Q: What are we starting with, and how does it sit?

The target is a glycine cleavage system H protein from unclassified Nitrosomonadales: MRTINELKFSQDHVWLAHIDSNKYHLGITDFAQDLLGDIVFVDIKLNVAIPPNSPLGIIESVKTASDIVSPANIKVIGLNPLIEKSPETINDKPYETWICEITLDSDVEIDNLLNYEHYLDLIKE

The binder is a nanobody: QVQLVESGGGLVQAGGSLRLSCAASGSIDPNSHAGWYRQAPGKQRELVAAIATNGKIKYADSVKGRFTLSRDNAKNTVYLQMNSLKPEDTAVYYCNVLLDRLYWGQGTQVTVSS

Computed backbone of the complex, before any changes:
Amino acid sequence: MRTINELKFSQDHVWLAHIDSNKYHLGITDFAQDLLGDIVFVDIKLNVAIPPNSPLGIIESVKTASDIVSPANIKVIGLNPLIEKSPETINDKPYETWICEITLDSDVEIDNLLNYEHYLDLIKE
Amino acid sequence: QVQLVESGGGLVQAGGSLRLSCAASGSIDPNSHAGWYRQAPGKQRELVAAIATNGKIKYADSVKGRFTLSRDNAKNTVYLQMNSLKPEDTAVYYCNVLLDRLYWGQGTQVTVSS
Repeated sequence: MRTINELKFSQDHVWLAHIDSNKYHLGITDFAQDLLGDIVFVDIKLNVAIPPNSPLGIIESVKTASDIVSPANIKVIGLNPLIEKSPETINDKPYETWICEITLDSDVEIDNLLNYEHYLDLIKE
Repeated sequence: QVQLVESGGGLVQAGGSLRLSCAASGSIDPNSHAGWYRQAPGKQRELVAAIATNGKIKYADSVKGRFTLSRDNAKNTVYLQMNSLKPEDTAVYYCNVLLDRLYWGQGTQVTVSS
């Protein structure tokens, strides 16, 4: 579908992939899923507007939980049905397994997000 | 800042019951995600039970049928009713609640003697 070089990354380990128009898929990075361990449950706030730096949801793993922090002004408009049945797929294929479909108010809001190379620099330091 | 305080832990004989409470210092949204984790000495922390924003409750297989998660939104409190306790349930129990961020309590000790 897309290459990792087409993704935009946040400092909170969230990635966005452009789909069409103002629609994006949102997921978490390989670094984030590794820190979490085996994911057992994902709970996402559906059909509400989420400001930047606010939680759009939470991921529960066998050992801990982490909020999912929004990188922009978004609205969650759909959930990936695979996540409800098989949330552990995020551990196996984090960059293929989108969590939710979102809309952005404006594409300018994500101009400052990282490409993959800069994201790798972030998590190594 | 919101503080979460667990209570209701203690020493109980196997087969007994305890009710844990997780009280927030501020208002909890009635539909907030909340959960319970536990950690036994020398073991990895593990999920016990969680309630999603849509009200669905998930339990770990090891506690299913014995533990019941509930909430009282008027009291800003989440409960964990623990029945038919076993020595392997001995652990520190932690609650969490998702509000403007994810908050964790400091934990309450549960000790189940044989």

A: These structures and binding effects come from computation rather than measurement. With each chain numbered sequentially, the nanobody lies across target strands bearing the hydrophobic F41 and I58 and the acidic D43, E60 and D67. CDR1 and CDR2 meet the F41 and D43 side, CDR3 covers I58, and the framework rests against the target's V62 to T64 loop.

Q: What does the binder change L102→P do?

A: In CDR3, L102 lies against the target's I58, A65, S66 and D67. The candidate comes out far behind in the prediction, with no reliable binding pose. Proline shortens the hydrophobic reach and removes the backbone NH, either of which could matter.

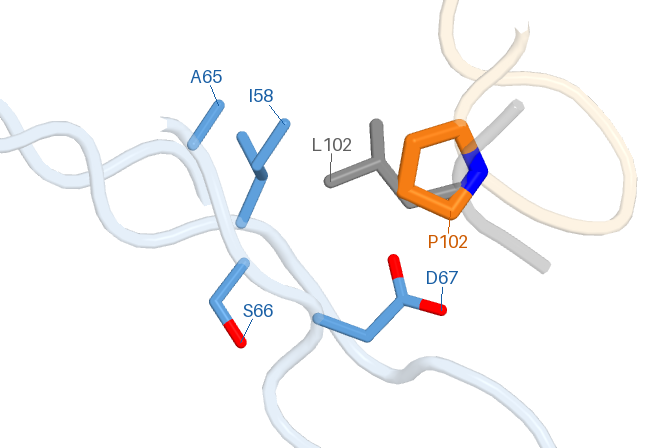
L102→P near target I58, A65, S66 and D67, with the old side chain gray, the new orange and target residues blue. The close-ups each come from a single predicted structure, whose polar contacts are dashed; the description keeps to bonds found in a majority of the models.

Q: What about N96→Y, L99→I and R101→H together?

A: These CDR3 residues only graze the target: N96 at E60 and A65, L99 at K45 and P55, and R101 at P55 and D67. The predicted effect is positive, making this the reference, the best design so far. Y96 packs against I58 and hydrogen-bonds to E60, while binder Y37 lets go of E60. I99 and H101 stay peripheral. Tyrosine's ring and hydroxyl plausibly suit this mixed patch, though its contribution is not isolated.

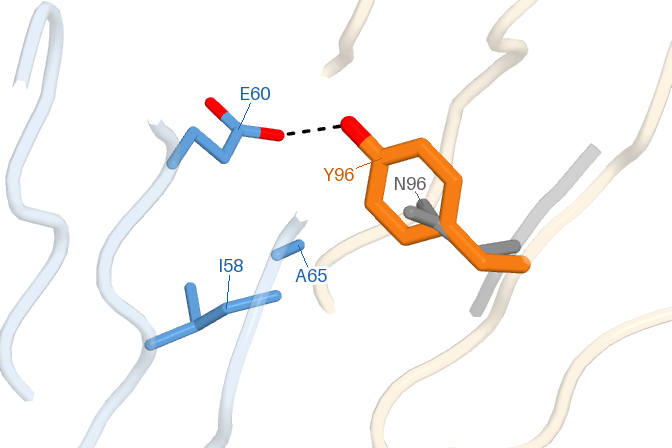
N96→Y beside target I58, E60 and A65.

Q: And D100→V?

A: Binder D100 just brushes target P55. The change is predicted to impair binding severely. Valine also only brushes P55, but binder L102 loses its packing and backbone hydrogen bond with target D67. Aspartate may help shape CDR3.

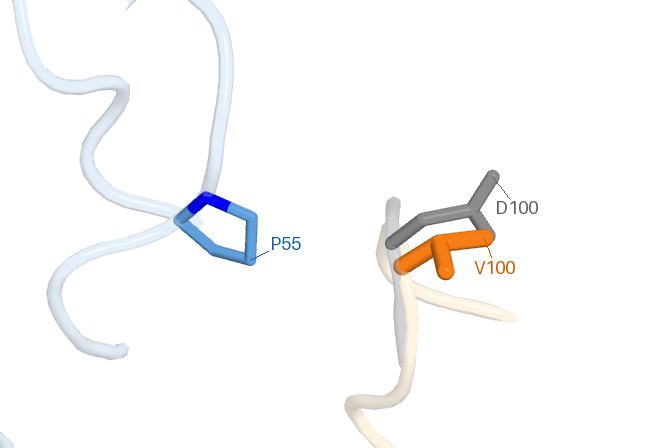
D100→V near target P55.

Q: How does T53→H fare?

A: T53, in CDR2, packs against target D43 and hydrogen-bonds to it through backbone and side chain. The candidate is a better predicted binder and becomes the reference. Histidine keeps those interactions, and binder L47 regains a backbone bond to target V62. Imidazole may suit the carboxylate, but the local contacts do not explain the gain.

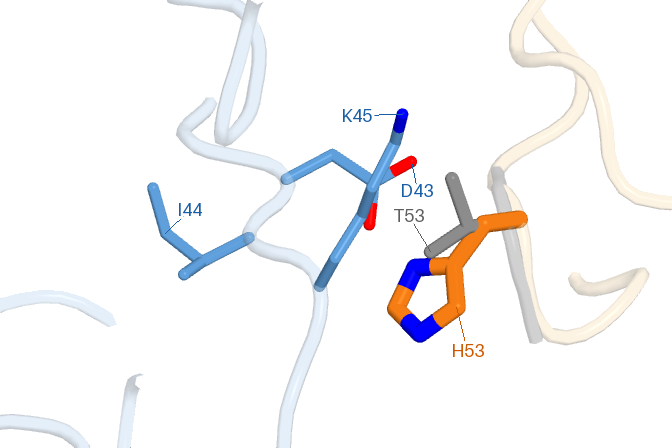
T53→H beside target D43, I44 and K45.

Q: What happens with L102→Q?

A: Binder L102 covers I58 and A65 through D67, and its backbone bonds to D67. This candidate is expected to be a much weaker binder. Glutamine hydrogen-bonds to D67 and the A65 backbone but leaves I58, as does binder Y96. The polar bonds apparently cannot replace hydrophobic packing.

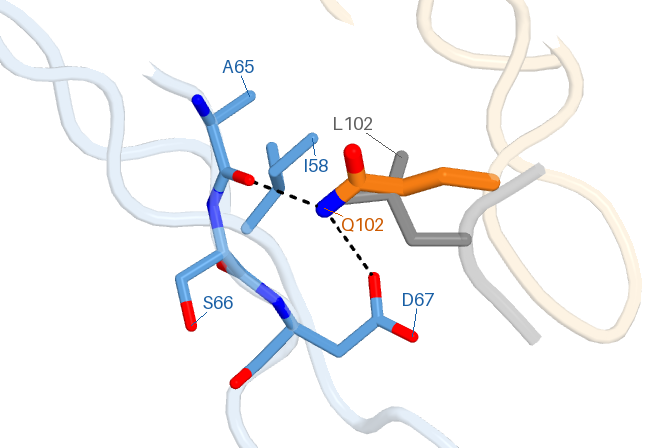
L102→Q among target I58, A65, S66 and D67.

Q: And Y96→R?

A: Binder Y96 rests on I58 and E60, hydrogen-bonding to the latter. The predicted effect is strongly negative. Arginine forms a salt bridge with E60 but gives up I58, and binder W104 loses target A65. Charge pairing seems a poor trade for the ring's packing.

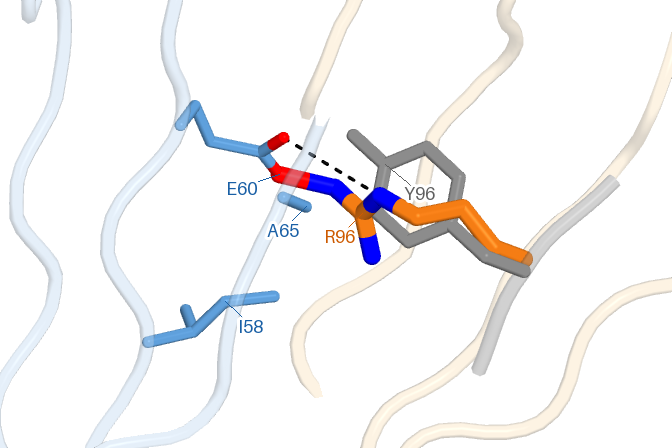
Y96→R near target I58, E60 and A65.

Q: What does L98→Y do?

A: L98, in CDR3, nestles against target P55, G57 and I58. The candidate falls well behind in the prediction. Tyrosine keeps these partners and adds a bond to the G57 backbone, but binder Y96 loses I58 and L102 loses packing on D67. The larger ring may displace its neighbours.

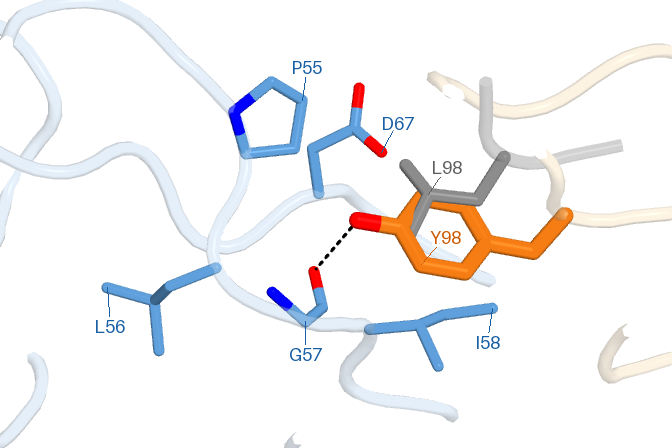
L98→Y beside target P55, G57 and I58.

Q: How about A50→N, H53→W and Y96→N?

A: Binder A50 hardly reaches E60, H53 holds D43, and Y96 spans I58 and E60. Together they give a much poorer predicted binder. N50 meets F41 and bonds to E60. W53 shifts toward target K45 and V48, keeping only its backbone bond to D43, and N96 merely grazes A65. The losses at D43 and I58 could both contribute.

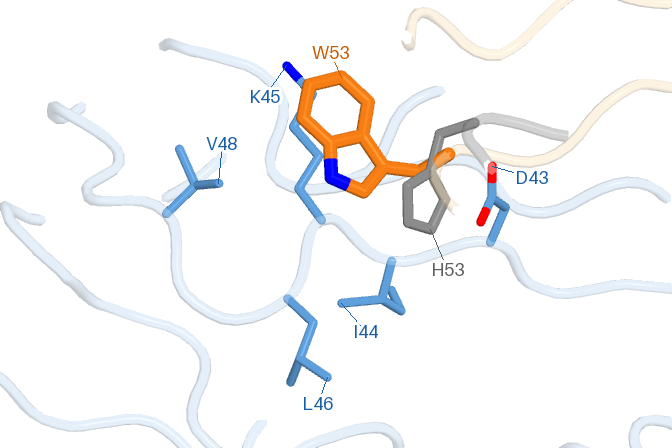
H53→W near target D43, K45 and V48.

Q: What of A52→F, Y96→D and L102→W?

A: Binder A52 touches F41, while Y96 and L102 share I58, with Y96 also bonding to E60. The combination is predicted to impair binding greatly, and no dependable pose emerges. The large rings may crowd the interface, and aspartate may repel E60, but these effects cannot be separated.

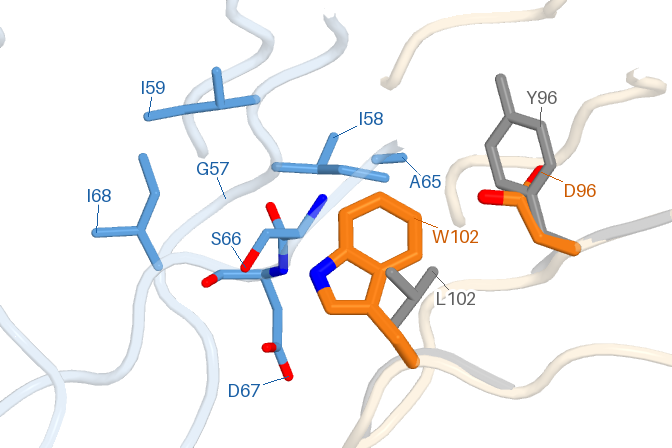
L102→W and Y96→D, laid onto the reference pose, near target I58, A65 and D67.

Q: And H33→R, Y96→N and I99→G?

A: H33, in CDR1, packs against F41, D43, I58 and E60, and hydrogen-bonds to both acids. Y96 shares I58 and E60, while I99 skims P55. The predicted effect is heavily negative, with the pose left uncertain. Replacing central rings and loosening CDR3 with glycine could each play a part.

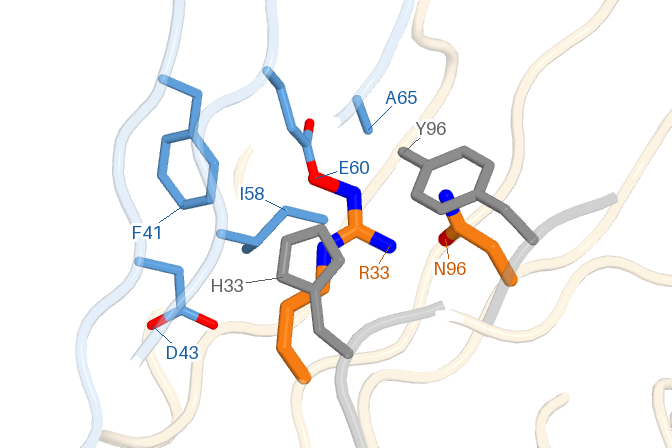
H33→R and Y96→N near target F41, D43, I58 and E60.

Q: What about H53→G, Y96→N and H101→R?

A: Binder H53 grips D43, Y96 covers I58 and E60, and H101 lightly touches P55 and D67. The candidate comes out far behind in the prediction. G53 keeps only the backbone bond, N96 loses I58, and R101 remains marginal. Binder H33 also stops packing on D43. Lost side-chain contact is a likely cause, though no single change can be blamed.

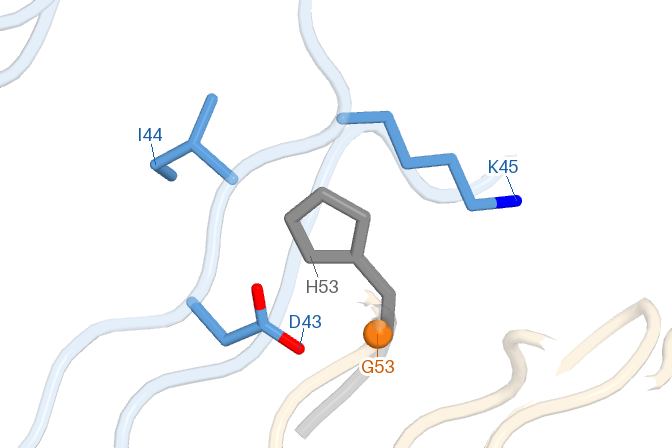
H53→G beside target D43, I44 and K45.

Q: What does H33→R do alone?

A: Binder H33 bridges D43 and E60 while lying on F41 and I58. Its replacement is expected to be a far weaker binder, without a credible pose. This change could by itself account for the earlier result with R33. Even between acids, fit seems to matter more than positive charge.

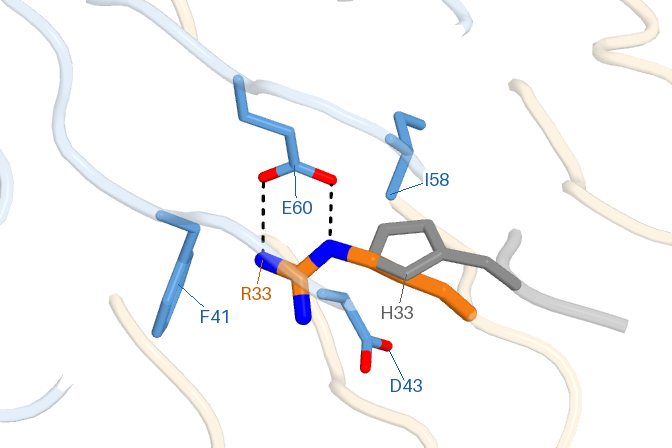
H33→R among target F41, D43, I58 and E60.

Q: And H33→Y?

A: This replaces the same histidine linking D43 and E60. The prediction shows a large negative effect. Tyrosine bonds to D43 and packs on G57 and I58, but loses F41 and E60, while binder L102 leaves I58. Histidine's compact ring, with a nitrogen on each side, probably bridges the acids in a way tyrosine cannot.

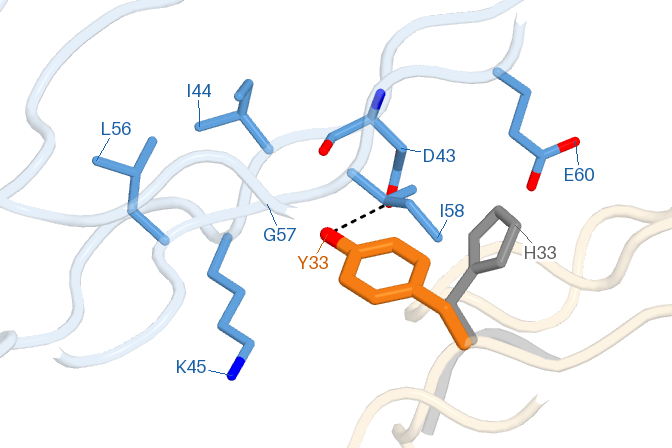
H33→Y near target D43, G57, I58 and E60.

Q: How do K58→Q, Y96→R and L102→W fare?

A: Binder K58 bonds to the target's V40 backbone, Y96 contacts I58 and E60, and L102 stretches from I58 to D67. The result is a far poorer predicted binder with no trustworthy pose. Y96→R already impaired predicted binding alone, so little can be inferred about the other changes.

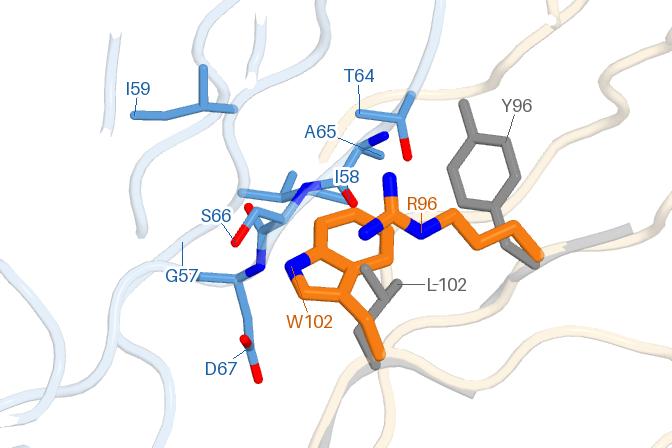
L102→W and Y96→R, laid onto the reference pose, near target I58, A65 and D67.

Q: What happens with I99→L?

A: Binder I99 makes only glancing contact with P55. Predicted binding is essentially unchanged, and the reference stays. Leucine is equally peripheral, which suggests that L99→I contributed little earlier.

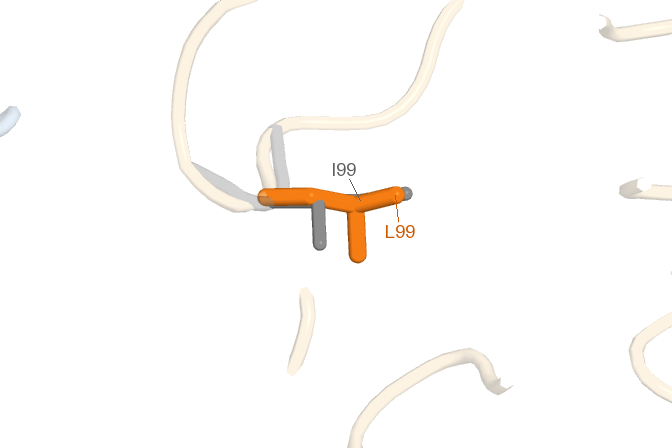
I99→L, with no target residue close enough to draw.

Q: And A52→L?

A: A52, in CDR2, sits against target F41. The candidate comes out behind in the prediction. Leucine keeps F41 and also reaches D43, perhaps putting unwelcome hydrophobic bulk beside that carboxylate.

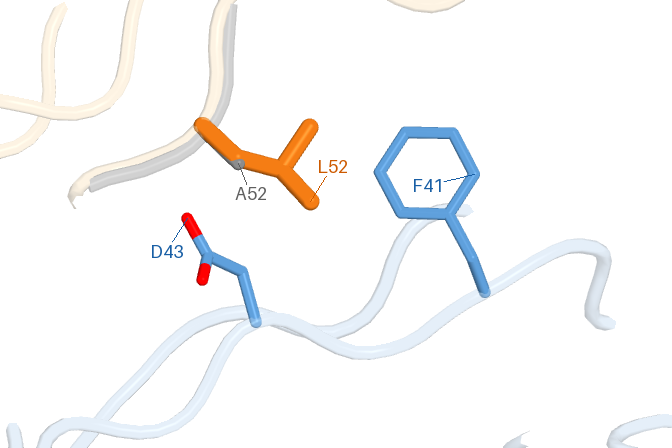
A52→L beside target F41 and D43.

Q: What about D100→W?

A: Binder D100 sits at the fringe, by P55. The change is predicted to impair binding, though less than valine did. Tryptophan scarcely touches P55 either, so contacts offer no explanation. Both results would fit a role for aspartate in the loop's shape or exposure to water.

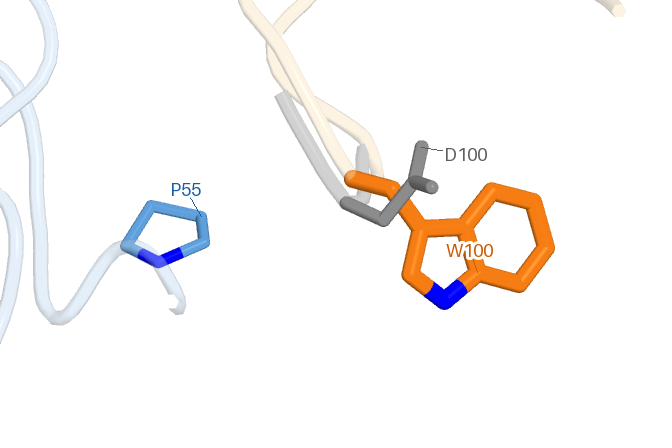
D100→W near target P55.

Q: Which design is best overall?

A: The reference carrying T53→H, N96→Y, L99→I and R101→H is expected to be a much stronger binder than the start, and its interface is confidently modelled.

Its sequence is: QVQLVESGGGLVQAGGSLRLSCAASGSIDPNSHAGWYRQAPGKQRELVAAIAHNGKIKYADSVKGRFTLSRDNAKNTVYLQMNSLKPEDTAVYYCYVLIDHLYWGQGTQVTVSS

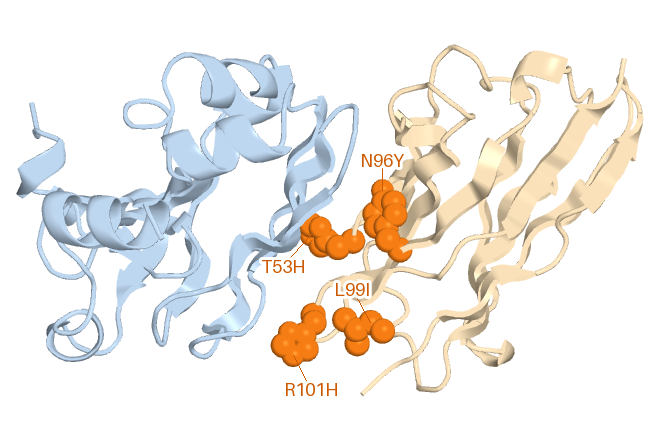
The final complex, with the target pale blue, the binder pale orange and side chains that differ from the start as orange spheres.

Q: What does this target want from a binder?

A: The predictions favor hydrophobic cover over target I58, with hydrogen bonds to the nearby acids. On the binder, that means histidine at 33 bridging D43 and E60, histidine at 53 against D43, tyrosine at 96 across I58 and E60, and leucines at 98 and 102. Framework Y37, Q44 and L47 hold the target loop and W104 touches A65, though none was varied.

They also favor a small residue at 52 and aspartate at 100, while 99 accepts leucine or isoleucine. They disfavor arginine at 33 or 96 despite the acidic surface, extra bulk at 33, 52 or 98, and proline or glutamine at 102. A new hydrogen bond or salt bridge did not compensate in these models when packing on I58 was lost.